Researcher: The target is a UTRA domain-containing protein from Enterobacteriaceae.

Target sequence: QTLAPLIAVTPSTELYRITGWGALEGHKVFYHETYINLEVAPGFIEQLENHSFSSVWEKCYQKETVVKKLIFKPVRMPGDISKYLGGSAGMPAILIEKHRADQQGNIVQIDIEYWRF

Starting minibinder: GLNLDDLVIEVDFKDDGMEVILRAGDNKVRVTIPKSEFKKLAKDLFGDFSFDFSVEFEGDDDNKELLEEVFRRFLRIIIVRIELFDDDDFEFNR

Predicted structure:
């Protein structure tokens, strides 16, 4: 069965939250959440049907974006995320936070990733 | 001793390279990696590293060697994460 990434939107402070997972050699290895600033990009989610994240920014919002910062933290995998990936609550993980900015330096997208060891 | 449970590693991408800051408690290592050095590291990820970049340490001198060793081990993880995904996401990789 091909499981498409689960995309969920939970608006709270003008942000979309998009969730999903990735696999290597048939094994789920990371879980991600992507947050999009709705004030900058109303309708962003609808464009993802036909475009990648960076392509939506460039082609639909005329923003050439770059990664400005990565933050790495060794953590214990949260229980709900570890269950999703098929592991135990509290297993070792690396949290990676990625900040994507437009040409003016404004952060328009934040990705949160949990990687299994 | 040094408590690695609160370790945070920040990578800031700049026009001429990147700055890596490791923090563990009151201890801090700042490493500046020129763009040319990153390209060499990425080509030889599993080989011998040549460290031609500046390292600044702040904190308890007893912890300096350990935190620098943590940086060296994390450097490979940082390079892998940058190289694993689309190069268009990282300006200096172009």
């Amino acid at each position: 069965q091909t499981l498409a990434p689960l995309i969920a939107v939970t608006p709270s402070t003008e942000l979309y939250r998009i969730t999903g997972w990735g696999a290597l050699e048939g094994h789920k290895v990371f879980y991600h959440e992507t947050y999009i600033n709705l004030e900058v990009a109303p309708g962003f989610i609808e464009q993802l049907e036909n475009h990648s994240f960076s392509s939506v920014w460039e082609k639909c919002y005329q923003k050439e974006t770059v990664v400005k910062k990565l933050i790495f933290k060794p953590v214990r995998m949260p229980g709900d995320i570890s269950k999703y990936l098929g592991g135990s609550a509290g297993m070792p993980a690396i949290l990676i936070e990625k900040h994507r900015a437009d040409q003016q330096g404004n952060i328009v997208q934040i990705d949160i990733e949990y990687w299994r060891f | 001793g040094l408590n690695l449970d609160d370790l945070v590693i920040e990578v800031d991408f700049k026009d001429d390279g990147m700055e890596v800051i490791l923090r563990a408690g009151d201890n801090k290592v700042r490493v500046t990696i020129p763009k040319s050095e990153f390209k060499k590291l990425a080509k030889d990820l599993f080989g011998d590293f040549s460290f031609d970049f500046s390292v600044e340490f702040e904190g308890d001198d007893d912890n300096k060697e350990l935190l620098e060793e943590v940086f060296r081990r994390f450097l490979r993880i940082i390079i892998v994460r940058i190289e694993l995904f689309d190069d268009d996401d990282f300006e200096f990789n172009r």

Modeller: All structures here are computed, and each effect on binding reflects a calculated assessment of the interface rather than an experiment.

Researcher: What does F74E do in the binder's second helix?

Modeller: The candidate ranks far lower than the starting design, which remains the incumbent. Binder F74 rests against target P74, whereas glutamate finds no lasting partner. A charged group is probably a poor match for this nonpolar spot.

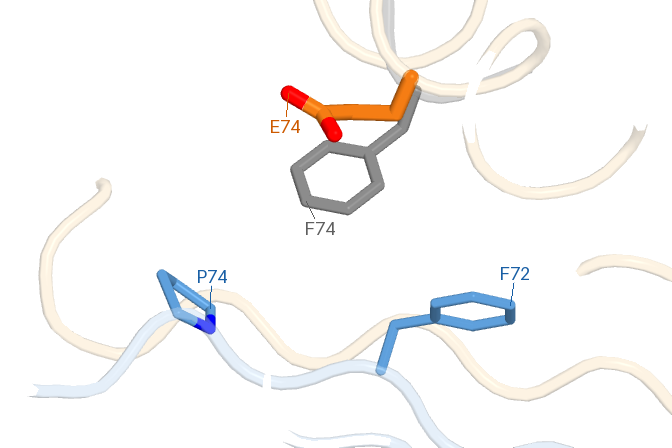
F74E near target F72 and P74, with the old side chain gray, the new one orange and target residues blue. Dashes in these pictures mark polar contacts in a single prediction; the text counts only contacts that most of the models share.

Researcher: And F74L, with L84Y in the same helix?

Modeller: This pair badly underperforms in silico. In the incumbent, these positions meet target P74 and W115 respectively. The candidate cannot be placed reliably, so its contacts are unknown and neither substitution can be singled out.

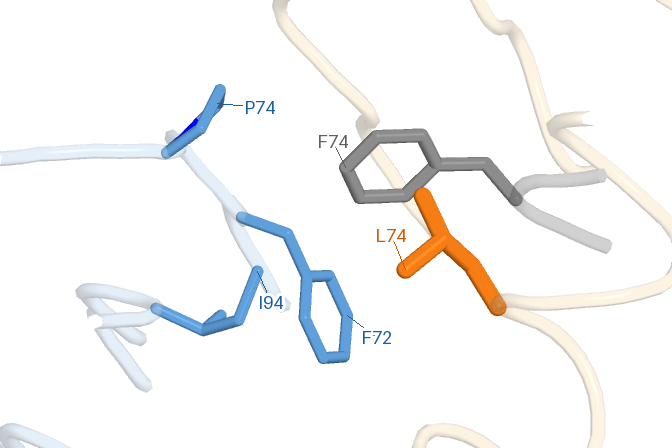
F74L with target F72, P74 and I94.

Researcher: How about D5E in a binder loop, plus E83L in the second helix?

Modeller: That ranks higher and becomes the incumbent. Neither new residue holds a target contact, and the old ones offered only D5's brush with target P74. Elsewhere, binder I82 reaches target L70 and binder D87 forms salt bridges with target K98 and R100, while binder R81 leaves target F72. Any benefit seems indirect, and the credit cannot be divided.

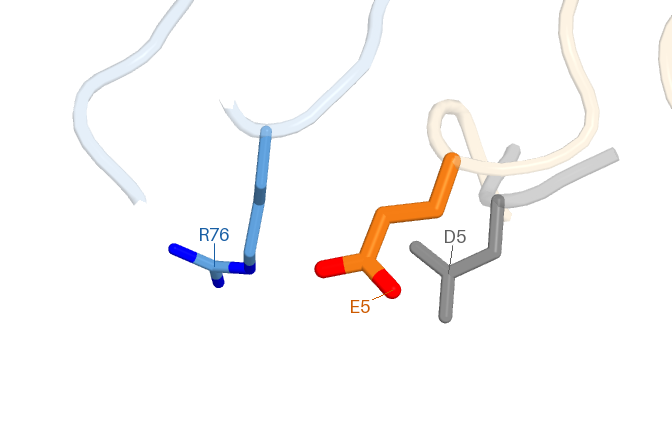
D5E beside target R76.

Researcher: What about N93Q, in the binder's tail?

Modeller: The ranking hardly moves, so the incumbent stays. N93 only grazes target I18, T19 and G20, and the longer glutamine settles against nothing. Those faint contacts appear dispensable.

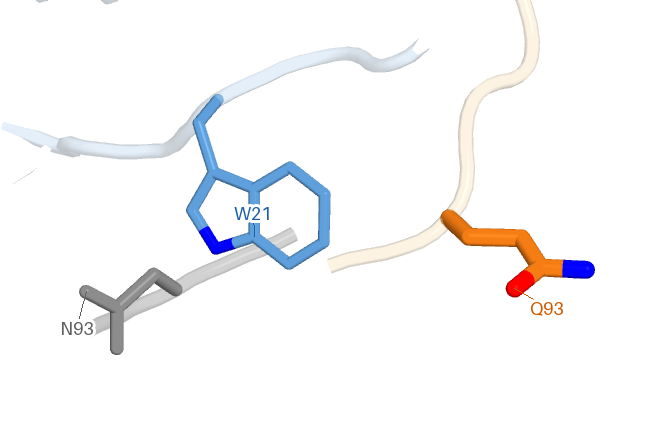
N93Q near target W21, with the old binder overlaid on the new pose.

Researcher: And E91D in that same tail?

Modeller: It ranks lower and is dropped. Binder E91 lies against target W21 and shares a backbone hydrogen bond with it, while the shorter aspartate does neither. That loss may matter, but these tail contacts vary between models, so the explanation is tentative.

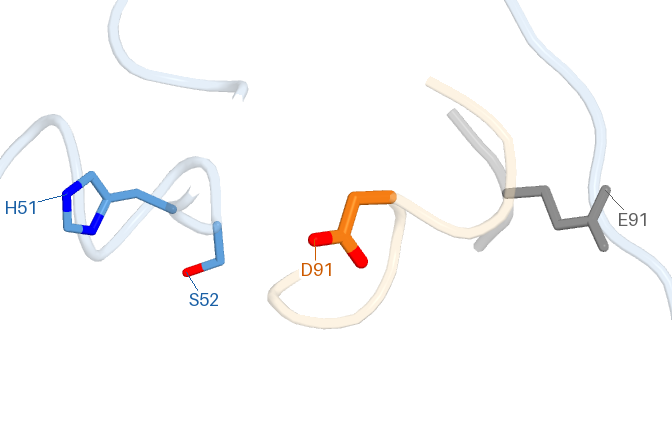
E91D near target H51 and S52, with the old binder overlaid on the new pose.

Researcher: Suppose I9M in the binder's first strand comes with R81M in its second helix?

Modeller: The candidate underperforms the incumbent in silico. M9 keeps the backbone hydrogen bond to target F72 but loses isoleucine's side-chain contact. M81 touches target F72 and I96, giving up arginine's contact with W115 and salt bridge to E113, though also its unfavorable closeness to K98. The pose shifts and contacts elsewhere loosen, so the cause is unresolved.

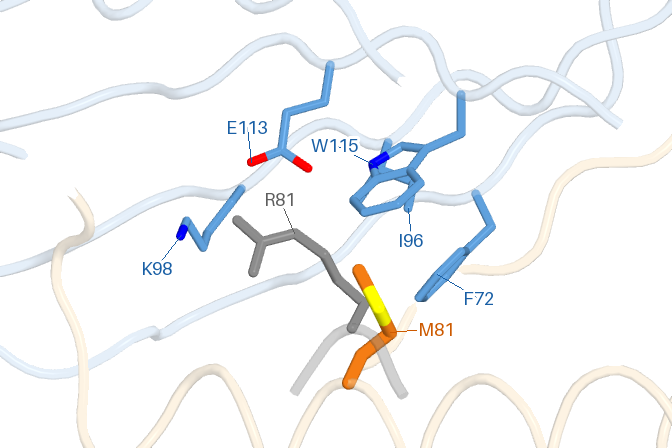
R81M among target F72, I96, K98, E113 and W115.

Researcher: What happens with D88G, near that helix's end?

Modeller: It ranks lower, leaving the incumbent in place. Binder D88 touches and hydrogen-bonds to target S52, and glycine loses both interactions. Neighboring D87 also loses its salt bridges to target K98 and R100. Glycine's flexibility may loosen this acidic stretch.

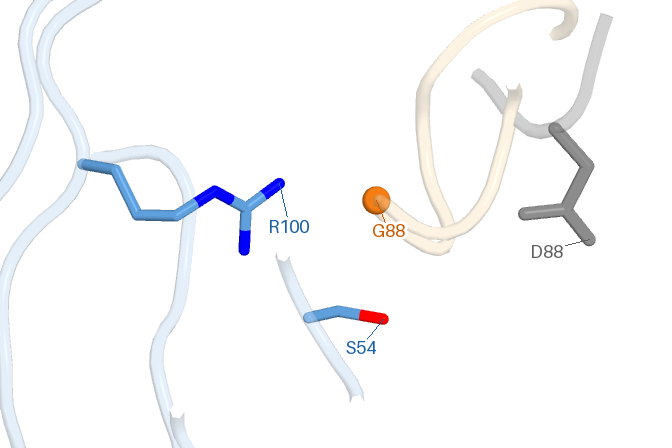
D88G near target S54 and R100, with the old binder overlaid on the new pose.

Researcher: How does R81Y fare?

Modeller: It outperforms the incumbent in silico and replaces it. Arginine pairs with target E113 but puts a positive charge beside target K98. Tyrosine hydrogen-bonds to both, keeps the contacts with target I96 and W115, and adds L70 and F72. A ring with a neutral hydroxyl plausibly suits this nonpolar patch bordered by opposite charges, despite some packing lost at binder F74, I77 and I82.

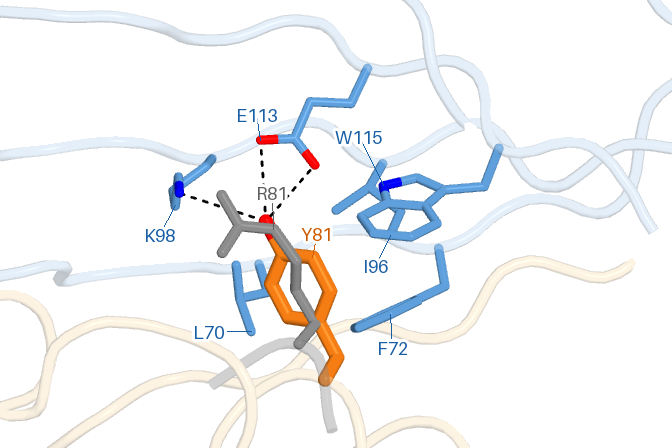
R81Y among target L70, F72, I96, K98, E113 and W115.

Researcher: And F13V, on the binder's first strand?

Modeller: That candidate ranks lower and is set aside. Valine retains the backbone hydrogen bond to target K68 and contacts with V67 and K68, but falls short of L70, which phenylalanine reaches. The smaller side chain probably underfills the site.

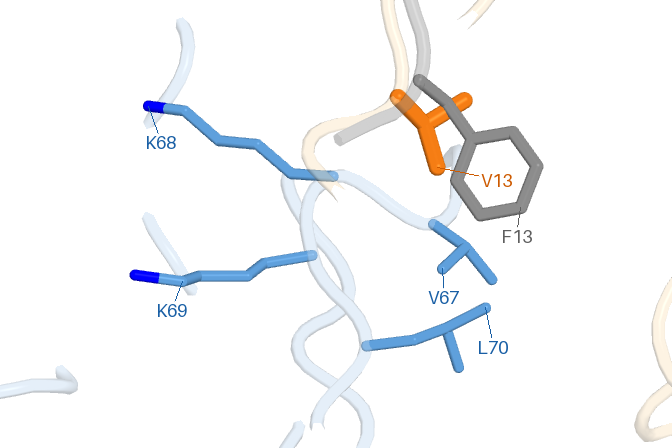
F13V beside target V67, K68, K69 and L70.

Researcher: What about D12N next door?

Modeller: It ranks about level, so D12 stays. The salt bridge to target K69 gives way to glancing contacts with K68 and K69, and binder E10 leaves target I71. Evidently that charge pair adds little to predicted binding.

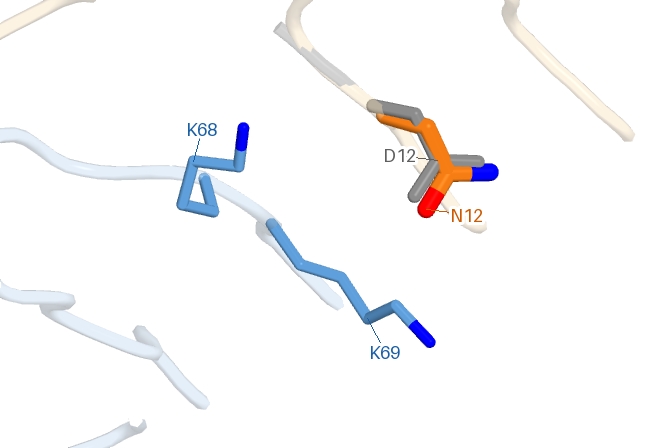
D12N beside target K68 and K69.

Researcher: What if F13Y, I78N and Y81E come together?

Modeller: They rank far lower than the incumbent. Binder Y13 preserves phenylalanine's contacts, and N78 still touches target F72, though with a polar group. Binder E81 gains a salt bridge to target K98 but sheds tyrosine's packing and brings negative charge near target E113. That makes it a plausible culprit, although this candidate does not isolate it.

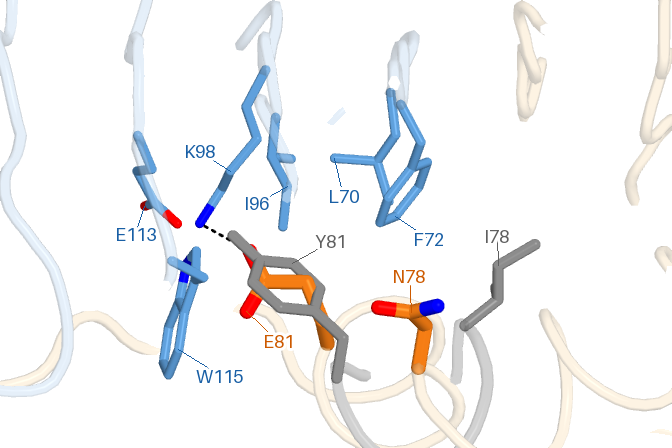
Y81E and I78N with target L70, F72, I96, K98, E113 and W115.

Researcher: What does E91S do in the tail?

Modeller: The ranking is essentially unchanged, and E91 is kept. In this incumbent, glutamate has no stable partner, and serine merely skims target V66. So glutamate seems unnecessary here, and the earlier drop with aspartate is not simply a matter of length.

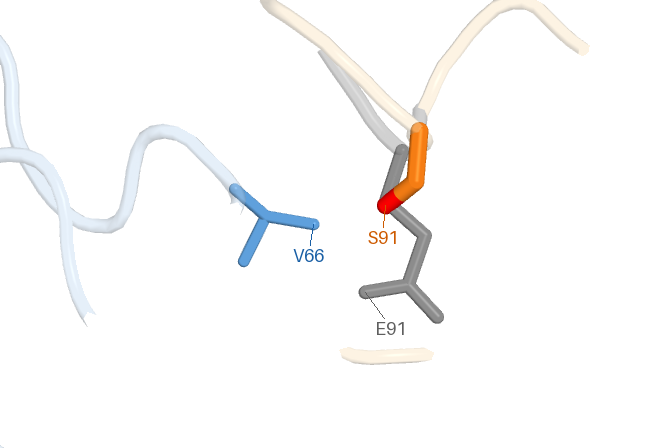
E91S near target V66.

Researcher: And V11F, on the first strand?

Modeller: It underperforms heavily in silico and is discarded. Like valine, phenylalanine touches target L70 and keeps the backbone hydrogen bond to it. It also reaches target F72, while binder I9 loses its packing there. Crowding is possible, but the contacts alone do not explain so large a drop.

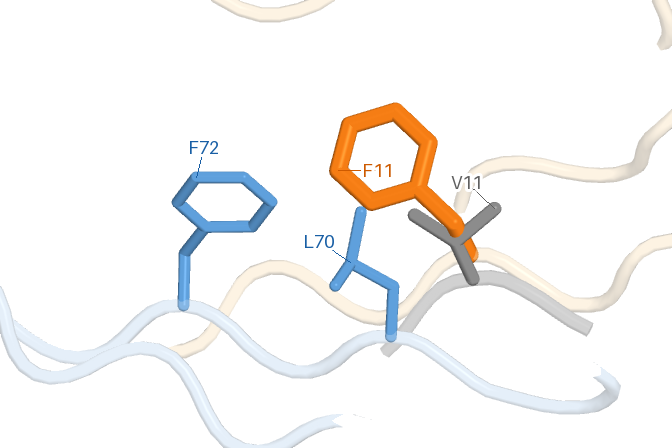
V11F with target L70 and F72.

Researcher: How about I9V on that strand, with N93F and R94N in the tail?

Modeller: This candidate ranks higher and takes over as incumbent. V9 keeps the backbone hydrogen bond to target F72 without isoleucine's side-chain contact. The pose shifts, with binder F74 meeting target F72 and binder Y81 leaving it. Neither tail position holds the target before or after. Repacking may help, but no single substitution can claim the gain.

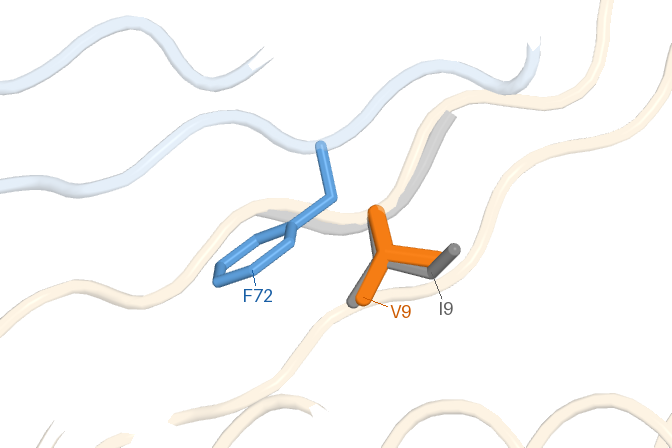
I9V beside target F72.

Researcher: What about D26G in a binder loop, with E69Q and I77V in the second helix?

Modeller: They rank roughly even with the incumbent, which stays. Binder positions 26 and 69 remain out of steady contact, and V77 meets target F72, I94 and F117 just as isoleucine does. A slightly smaller nonpolar residue seems tolerated.

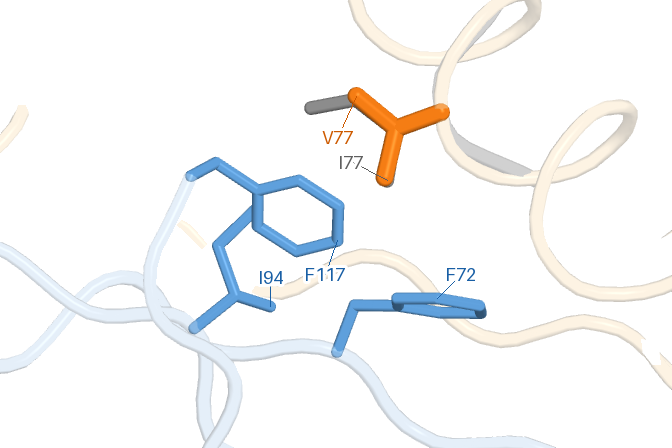
I77V against target F72, I94 and F117.

Researcher: And V9M with F13W, both on the first strand?

Modeller: Together they rank far lower and are not kept. Both backbone hydrogen bonds survive, but W13 loses phenylalanine's packing against target K68, and binder Y81 loses target L70. Tryptophan may be too bulky, though M9 also appears in an earlier lower-ranking candidate and could contribute.

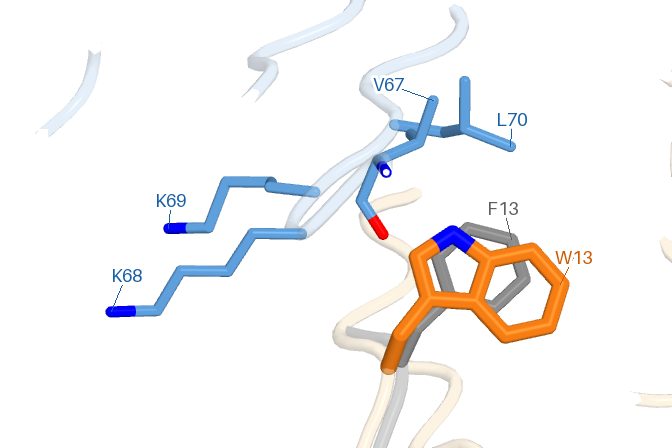
F13W beside target V67, K68, K69 and L70.

Researcher: What of V8Q and V11E on that strand, plus E91S?

Modeller: In silico, the combination underperforms by a wide margin, with no dependable binding arrangement predicted. In the incumbent, binder V8 meets target K73, V11 meets target L70, and E91 brushes target V66. E91S alone made little difference earlier, so suspicion falls on the strand substitutions, perhaps especially the charge beside nonpolar L70.

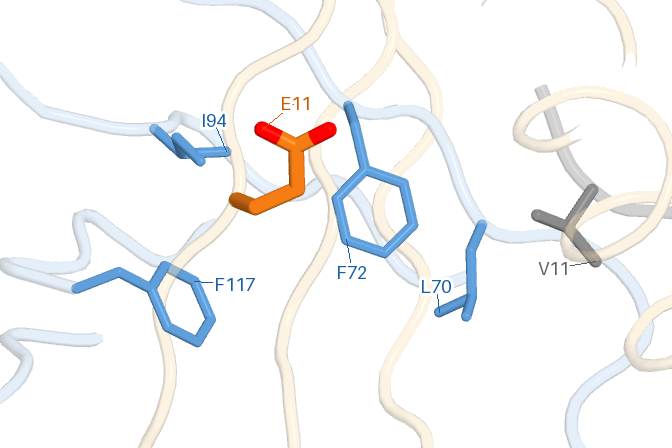
V11E overlaid on the earlier design's pose, with target L70, F72, I94 and F117.

Researcher: Which design is best overall?

Modeller: The one carrying D5E, I9V, R81Y, E83L, N93F and R94N. It ranks far higher than the start, and its interface is predicted with confidence.

Final sequence: GLNLEDLVVEVDFKDDGMEVILRAGDNKVRVTIPKSEFKKLAKDLFGDFSFDFSVEFEGDDDNKELLEEVFRRFLRIIIVYILLFDDDDFEFFN

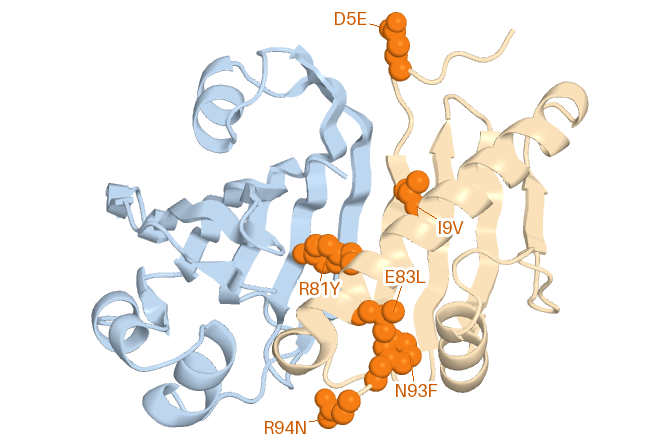
The final complex, with the target pale blue, the binder pale orange and side chains that differ from the start as orange spheres.

Researcher: What does this target want from a binder?

Modeller: The predictions favor a strand whose backbone, at binder positions 9, 11 and 13, pairs with target F72, L70 and K68. The preferred side chains are compact valine at 11 and phenylalanine at 13, with valine at 9 in the best design.

Alongside it, a helix covers the target's nonpolar face: binder F74, I77 and I78 gather around target F72, and binder L84 and F85 meet target W115. The clearest single gain is tyrosine at 81, which combines packing with hydrogen bonds to target K98 and E113. Aspartates at binder 88 and 89 suit the polar region around target S54, K98 and R100, while the salt bridge from binder D12 looks optional.

The predictions disfavor glutamate at binder 74, a large ring at 11, a small residue at 13, glycine at 88 and aspartate at 91. Methionine at 9, tryptophan at 13 and glutamate at 11 or 81 are also suspect, though they appear only alongside other substitutions.